Lecture Notes: Nanobody Side Chains at a Mixed Surface of RRP4

The target is RRP4 from Entelegynae, a component of the exosome, the complex that processes and degrades RNA. The sequence used here may cover only one domain of it.

Target sequence: MYLSLKYGKLSQGVFVKVPSSLIQRHKIHFHNIVGGVQIILGNNGYIWISPTTGKDVETGGFAENLESISESDRENIVRLRNCILALVAHNKQLFSTIILYAYDASMSYNVKELRKPKIIEEVVYCVMQRIETEGI

Starting binder, a nanobody: QVQLQESGGGLVQAGGSLRLSCAASGSDLPYLVMGWYRQAPGKQRELVAAIGYFGGTRYANSVKGRFTISRDNAANTVYLQMNSLKPEDTAVYYCNVQAVRGRSGLESYWGQGTQVTVSS

Backbone model:
């Protein structure tokens, strides 16, 4: 099954399915800290990562399909997906700040490296140290 | 509220250099990623460079090797050293600073922009 067909925006973003036990009971929607990328954390465990578009209106119009995604935004979408998957691999509850800390820590690595178990472990360690130090 | 003070823009000949700076003040929040974006007339705003709290950097392909981003965490200031400037670098450059508040607060702040003009 193609997740993008379910949401009608295949070329603009990615879906990530995670255990719903790692997501808060209410939907979280926030905009990315680097570039024009947004994240929607659904309480059912589906996470949508896409370019930030102007109005959040459900449209089937061709005008939206003509907008291009910058290379920087495409890299950010993949990086955020990999950060979320890294946190999930270590069974961390997802909230806005932990995802942002993972993104920040991941910036020391090439996006492709974020699939390697040792790199994932280092990113998660950095994140958890920062959460503890800042008392969050 | 966080205040951003941008400086360092201006007019420069092709091949020249400029150094942008952006100082954040008015909050004791932890700042995360700081960066520079640019927008030329008729174009979308694009990322130029970003730097994380621990010094990880990202650059647009069009500026790699010519621009260097750095930050001073004690002064909450981000810098962009721009060397070997080209006419296509002409744009308004915007500082962006992001901070977190607790577990769910994300705050993003934009500078008012500084013009960089590169003449041939």
């Amino acid at each position: 099954m193609y997740l993008s067909l379910k949401y009608g925006k295949l070329s603009q973003g990615v879906f990530v399915k995670v255990p719903s036990s790692l997501i808060q009971r209410h939907k979280i929607h926030f905009h990315n800290i680097v570039g024009g990328v947004q994240i929607i954390l659904g309480n059912n465990g589906y996470i949508w990562i896409s370019p930030t578009t102007g109005k959040d209106v459900e449209t089937g119009g061709f005008a939206e399909n003509l907008e291009s995604i910058s290379e920087s935004d495409r890299e950010n979408i993949v990086r955020l997906r990999n950060c979320i998957l890294a946190l999930v691999a270590h069974n961390k509850q997802l909230f806005s700040t932990i995802i942002l800390y993972a993104y920040d820590a991941s910036m020391s690595y090439n996006v492709k490296e974020l699939r390697k178990p040792k790199i994932i472990e280092e990113v998660v360690y950095c994140v958890m140290q920062r959460i503890e130090t800042e008392g969050i | 509220q966080v205040q951003l003070q941008e400086s360092g823009g201006g007019l420069v000949q092709a091949g020249g250099s400029l150094r942008l700076s952006c100082a954040a003040s008015g909050s004791d929040l932890p700042y995360l990623v700081m960066g520079w974006y640019r927008q030329a007339p008729g174009k979308q705003r694009e990322l130029v460079a970003a730097i994380g709290y621990f010094g990880g950097t990202r650059y647009a392909n069009s500026v790699k090797g010519r621009f260097t981003i750095s930050r001073d965490n004690a002064a909450n200031t981000v810098y962009l050293q721009m060397n070997s400037l080209k006419p296509e670098d002409t744009a308004v450059y915007y500082c962006n600073v992001q901070a977190v508040r607790g577990r769910s607060g994300l705050e993003s702040y934009w500078g008012q922009g500084t013009q960089v003009t590169v003449s041939s």

The site poses a mixed chemical problem. Greasy and aromatic target residues (F30, I33, L100, Y101, M107) lie among charged ones (E75, R79, D104, R130, E134), and nearby loops expose backbone that can hydrogen-bond. A binder must fill the greasy patches without stranding charges or polar groups. The starting nanobody uses all three CDRs: L32 and V33 of CDR1 pack against the target's helices, CDR2 lies near D104 and R130, and CDR3 runs along the loops and T97.

Structures and outcomes alike are computed: each round reports a shift in binding that is predicted, and nobody has measured it. Each mutation is made on the running best, which at first is the starting binder. Residues are numbered sequentially along each chain.

1. Round one is R58G, in CDR2. The binder bearing R58G is predicted to perform about like the running best, which stays as it is. R58 packs on the target's E75 and M107, forms a salt bridge with E75, and hydrogen-bonds to N76 and Y103. G58 has no side chain and merely grazes M107. Losing so much at so little predicted cost is surprising; perhaps R58's closeness to the target's R79, a like charge, offsets part of what it gains.

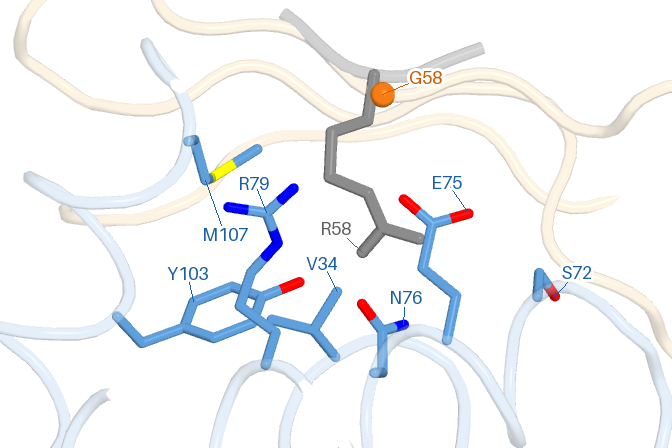
Close-up of R58G, with the old side chain in gray, the new residue in orange and target residues including E75, N76, R79 and Y103 in blue. These views use one predicted model apiece and draw its polar contacts as dashes; the text counts only contacts that most of the models share.

2. Next is F54R, also in CDR2. F54R is predicted to strengthen binding to the target, so it is carried forward. F54 packs its aromatic ring on the target's R130. R54 gives that up for light contact with D104, A105 and C126, while R58 no longer packs on E75. An arginine near R130 might look unwise, but the acidic D104 is also close by, and that opposite charge may favor it. The contacts are slight, so this is only a partial explanation.

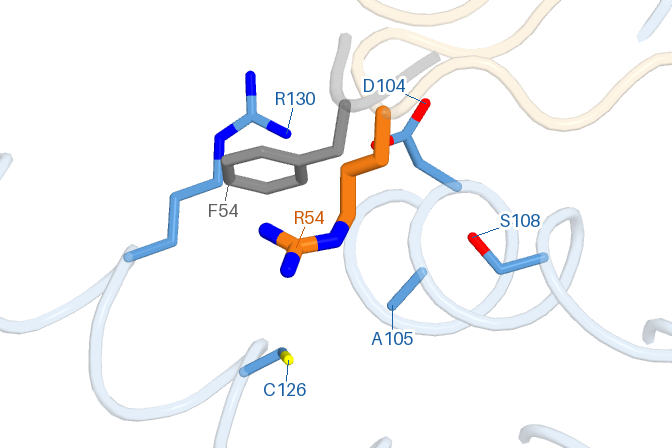
Close-up of F54R, with target residues D104, A105, C126 and R130 drawn.

3. L29G trims a CDR1 side chain. What L29G produces, where the target is concerned, is binding predicted to be essentially unaltered, and the running best is kept. Neither L29 nor G29 has a lasting contact with the target, so a neutral result is easy to accept. Small shifts appear elsewhere: R58 packs on E75 again, Q98 reaches V34, L106 packs on I33, and Y37 leaves G35.

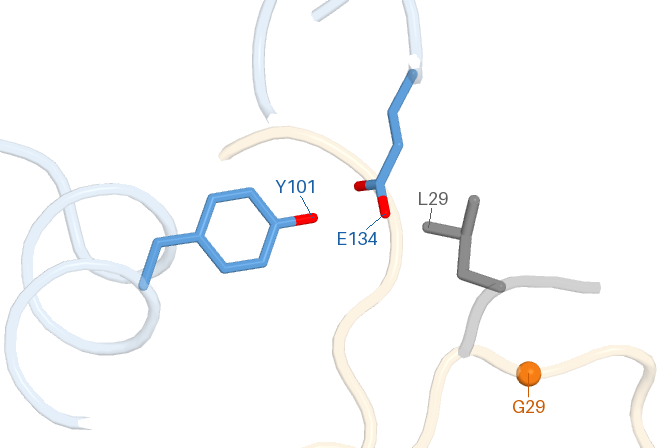
Close-up of L29G, with target residues Y101 and E134 drawn.

4. L29Y takes the same CDR1 position the other way, to a large aromatic. Binding of the target after L29Y is predicted to remain comparable, and the mutation is not adopted. Y29 does make new contacts, packing on the target's E134 and I136. V33 gains a backbone hydrogen bond to D104, and the Q98 side chain gains one to the backbone of I33. Against this, the R103 side chain loses its hydrogen bond to the backbone of I136. Gains and losses may roughly cancel.

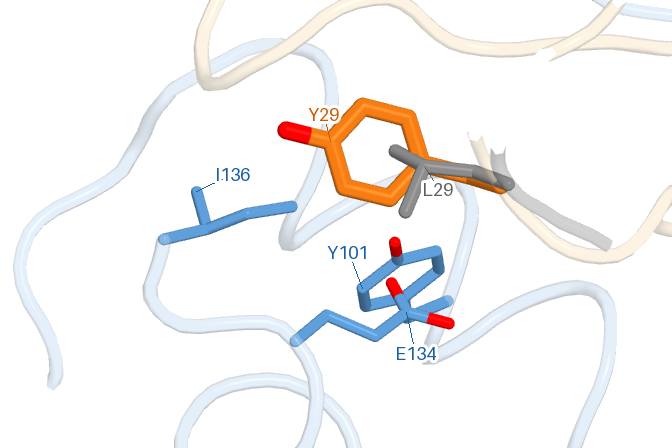
Close-up of L29Y, with target residues Y101, E134 and I136 drawn.

5. R103N is in CDR3. Seemingly, the R103N variant's predicted affinity for the target is far lower than that of the running best, so R103 stays. R103 packs on the target's F95, its backbone hydrogen-bonds to S96 and T97, and its side chain hydrogen-bonds to the backbone of I136. N103 just brushes T97. Asparagine is shorter and uncharged, and probably cannot span the same ground. V100 also stops packing on Y101.

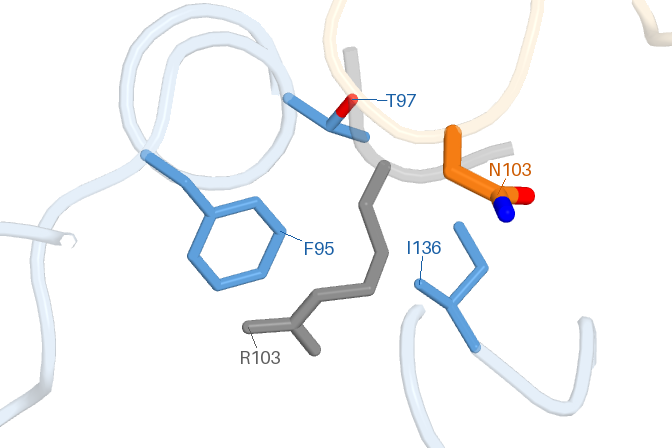
Close-up of R103N, with target residues F95, T97 and I136 drawn.

6. R103Y tries a large aromatic at the same place. The binder bearing R103Y is predicted to fall far behind the running best, and it is set aside. Unlike N103, Y103 still packs on the target's F95 and keeps a backbone hydrogen bond to T97. It loses the backbone bond to S96 and the side-chain bond to the backbone of I136, and V100 again leaves Y101. Bulk against F95 is evidently not enough in the model; arginine's charge and polar reach seem to matter too.

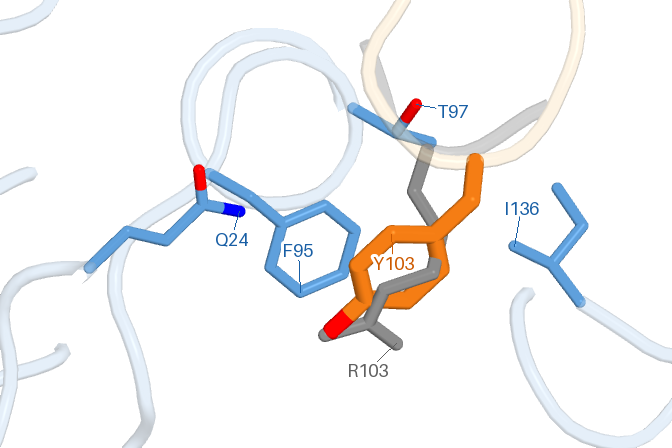
Close-up of R103Y, with target residues Q24, F95, T97 and I136 drawn.

7. Y53F, in CDR2, removes a single hydroxyl. Y53F is predicted to leave binding to the target about unchanged, and Y53 stays. The backbone of residue 53 hydrogen-bonds to the target's D104 before and after, and F53 also packs on R130. Since Y53's hydroxyl makes no hydrogen bond to the target here, its removal would be expected to cost little.

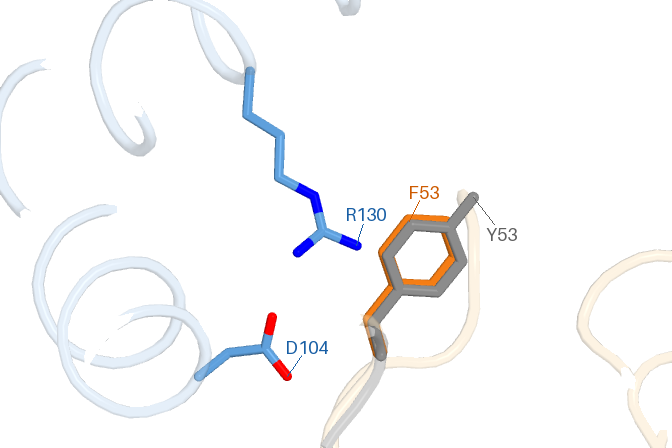
Close-up of Y53F, with target residues D104 and R130 drawn.

8. Y53S replaces that ring with a small polar side chain. What Y53S produces, where the target is concerned, is tighter predicted binding, and S53 joins the running best. The backbone hydrogen bond to the target's D104 survives, and the serine side chain adds hydrogen bonds to both D104 and R130. A small hydroxyl that can satisfy an acid and a base together plausibly suits this spot better than a bulky ring.

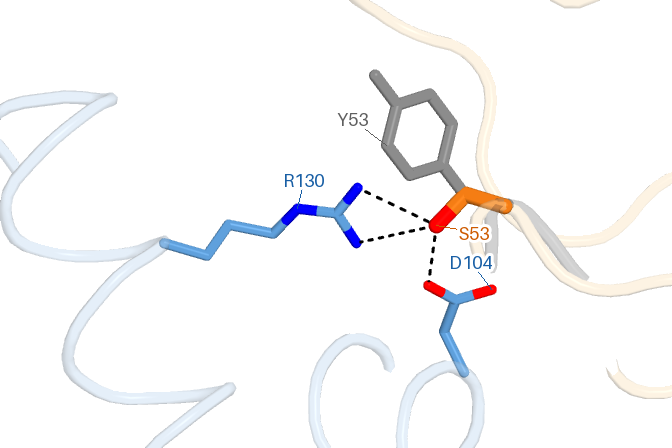
Close-up of Y53S, with target residues D104 and R130 drawn.

9. S53D puts a negative charge there. Binding of the target after S53D is predicted to deteriorate, and S53 is retained. D53 keeps the backbone hydrogen bond to D104 and gains a salt bridge with the target's R130, yet it also sits close to D104, a like charge. That repulsion may outweigh the salt bridge. Q44 gains a hydrogen bond to the backbone of S68, which does not rescue the prediction.

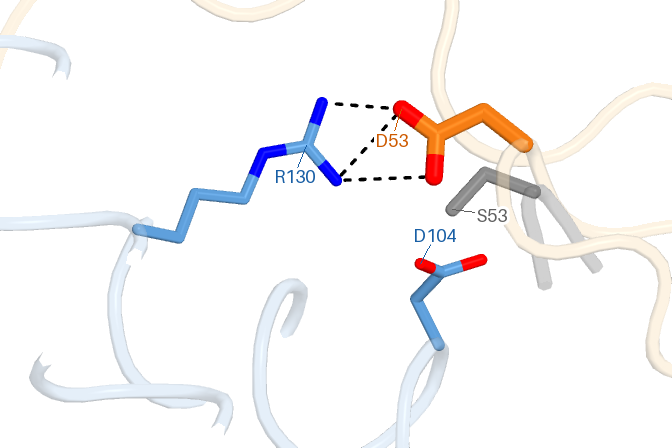
Close-up of S53D, with target residues D104 and R130 drawn.

10. G56D adds a side chain to CDR2. Seemingly, the G56D variant's predicted affinity for the target is about the same as that of the running best, which is unchanged. G56 only skims the target's M107 and S108; D56 packs on both and hydrogen-bonds to S108. Meanwhile the R58 side chain loses a hydrogen bond to the backbone of S72. The new contacts look favorable, and nothing in the modelled interface shows clearly why they bring no gain.

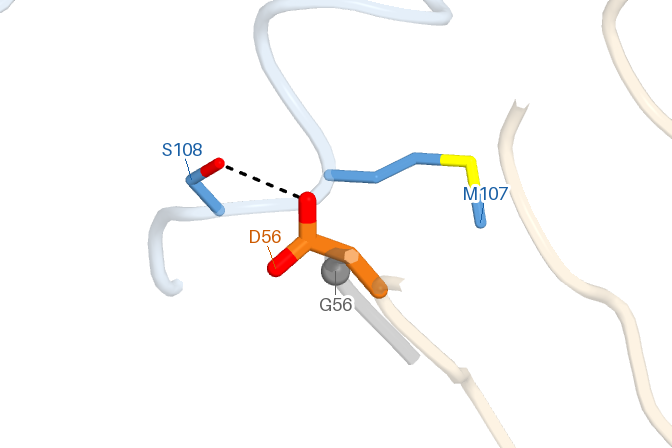
Close-up of G56D, with target residues M107 and S108 drawn.

11. G102S is a small change in CDR3. The binder bearing G102S is predicted to perform about like the running best, and G102 stays. Both residues make the same backbone hydrogen bond to the target's T97. The serine side chain adds no contact of its own, although L106 now packs on S96. With the backbone bond intact, a neutral result is reasonable.

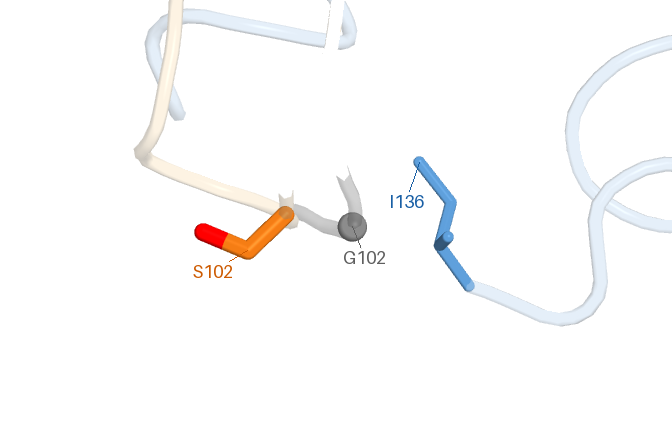
Close-up of G102S, with target residue I136 drawn.

12. P30V is in CDR1. P30V is predicted to strengthen binding to the target, and V30 is carried forward. P30 touches the target's E134 lightly; V30 touches Y101, R130 and E134, all lightly. Elsewhere, the Q98 side chain hydrogen-bonds to the backbone of I33, the G105 backbone bonds to S96, and E107 packs on H31, while L106 leaves L100. The benefit may come from these shifts as much as from valine itself; the contacts cannot separate them.

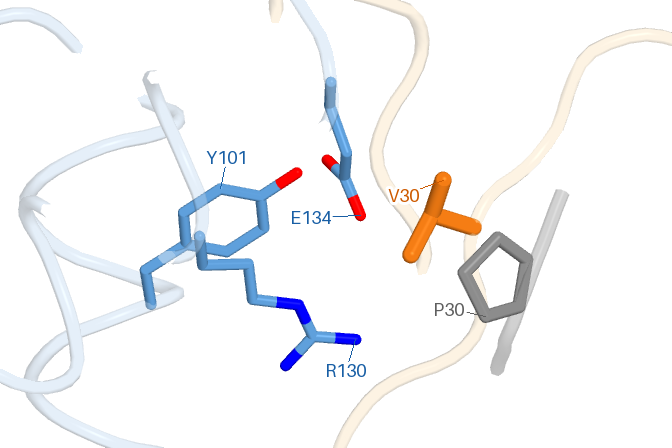
Close-up of P30V, with target residues Y101, R130 and E134 drawn.

13. S108E is near the end of CDR3. What S108E produces, where the target is concerned, is weaker predicted binding, so S108 remains. S108 hydrogen-bonds to the backbone of the target's N32 through both its own backbone and its side chain. E108 packs on N32 but loses both bonds. Q98 loses its bond to I33, and the backbones of R103 and G105 lose theirs to S96. A larger, charged side chain probably fits poorly here.

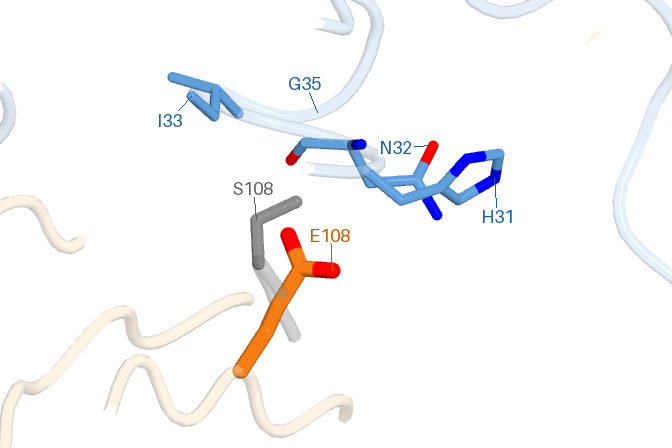
Close-up of S108E, with target residues H31, N32, I33 and G35 drawn.

14. R103P returns to a CDR3 position seen earlier. Binding of the target after R103P is predicted to deteriorate, and R103 is kept. P103 retains a backbone hydrogen bond to T97 and packs on I136, but gives up F95, S96 and the side-chain bond to the backbone of I136. V30 packs on E134 and N61 hydrogen-bonds to E71, without making up the difference. Like asparagine and tyrosine, proline lacks arginine's long charged side chain.

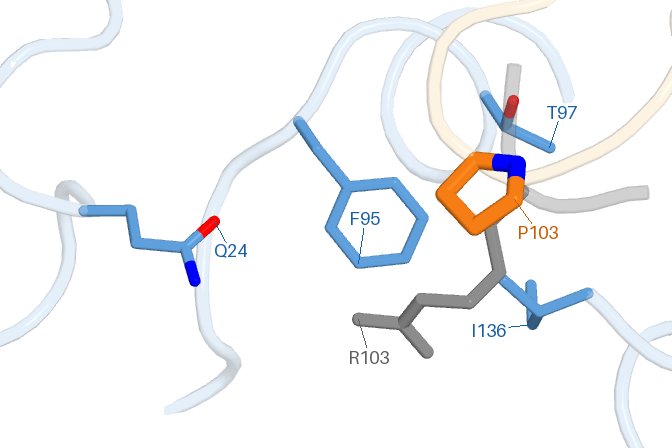
Close-up of R103P, with target residues Q24, F95, T97 and I136 drawn.

15. E107Y swaps an acid for an aromatic in CDR3. Seemingly, the E107Y variant's predicted affinity for the target is about the same as that of the running best, and E107 stays. E107 packs on the target's F30 and H31, and its side chain hydrogen-bonds to the backbone of H31 and N32. Y107 holds no lasting contact, and S108 loses both of its bonds to N32. L106 newly packs on F30 and L100, which may compensate. Losing the S108 bonds, then, need not be costly by itself.

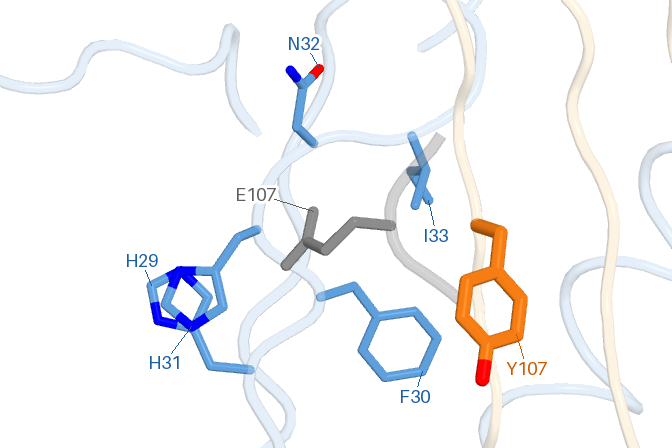
Close-up of E107Y, with target residues H29, F30, H31, N32 and I33 drawn.

16. G102P revisits the CDR3 glycine. The binder bearing G102P is predicted to underperform the running best, and G102 is retained. P102 loses the backbone hydrogen bond to the target's T97 that serine preserved, and only skims E134 and I136. R103 also stops packing on F95 and loses its backbone bond to S96. Losing the T97 bond probably contributes, together with this disturbance next door.

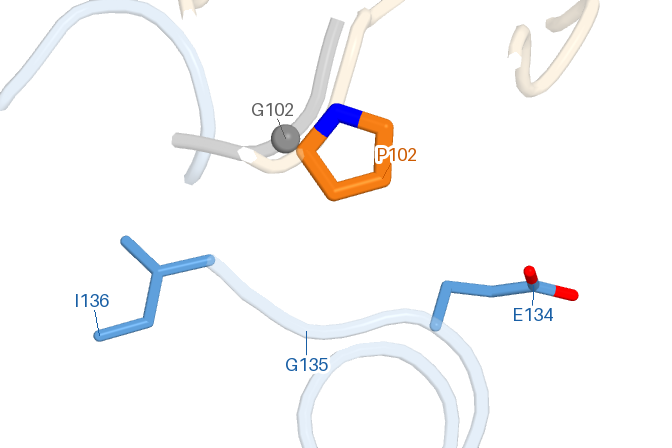
Close-up of G102P, with target residues E134, G135 and I136 drawn.

17. S53H tests a bulkier polar residue in CDR2. S53H is predicted to weaken binding to the target, so S53 stays. H53 keeps the backbone hydrogen bond to D104 and packs on R130, but the side-chain hydrogen bonds to D104 and R130 are gone. L32 and V33 also stop packing on D104. Histidine's bulky ring may simply fit less well than serine's small side chain.

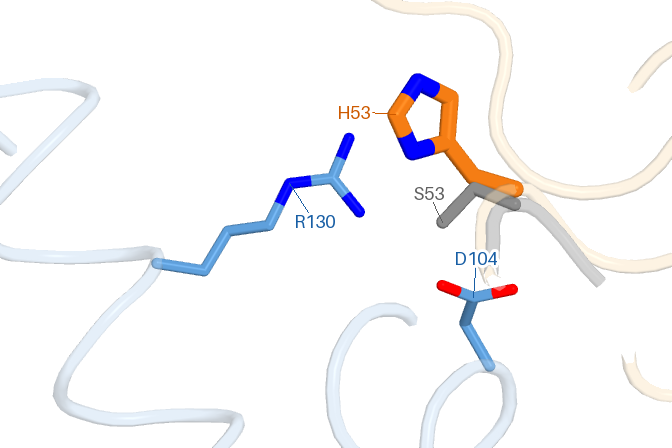
Close-up of S53H, with target residues D104 and R130 drawn.

The overall best is therefore the binder carrying F54R, Y53S and P30V, predicted to bind far better than the starting one.

Final binder: QVQLQESGGGLVQAGGSLRLSCAASGSDLVYLVMGWYRQAPGKQRELVAAIGSRGGTRYANSVKGRFTISRDNAANTVYLQMNSLKPEDTAVYYCNVQAVRGRSGLESYWGQGTQVTVSS

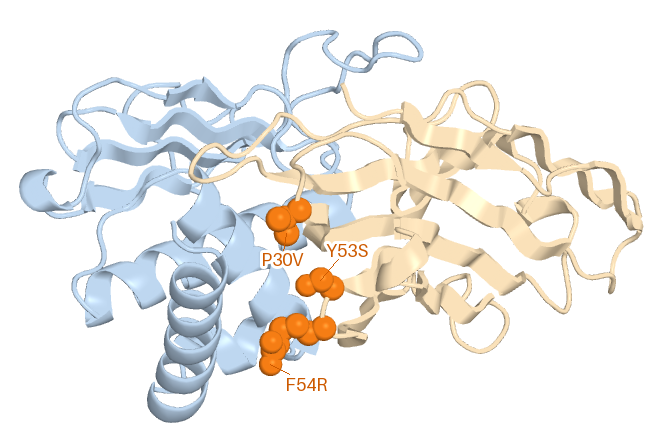
The whole final complex, with the target in pale blue, the binder in pale orange and the side chains that differ from the start as orange spheres.

What does this target want from a binder? The predictions favor an arginine at 103 above all: asparagine, tyrosine and proline all lose ground there, the first two heavily. It packs on F95 and hydrogen-bonds to S96, T97 and the backbone of I136. Beside it, position 102 favors a small residue that keeps its backbone bond to T97; glycine and serine serve about equally, and proline is best avoided.

Between D104 and R130, position 53 favors a small, uncharged polar side chain. Serine is predicted to beat tyrosine, and phenylalanine does no better than tyrosine; aspartate and histidine both fall short of serine. Arginine at 54 and valine at 30 are also favored, though each rests on one comparison and light contacts. At 108, serine is favored over glutamate, the only alternative tried.

Other positions look forgiving: 29 accepts glycine or tyrosine, and single changes at 56, 58 and 107 shift little. Residue 58 carries a lesson of its own, since a salt bridge and several hydrogen bonds can vanish with little predicted effect. Counting contacts is no substitute for asking whether size and charge suit the neighbors. L32, V33 and V100 pack on the target's helices in the final model, but they were never varied, so their importance remains an expectation.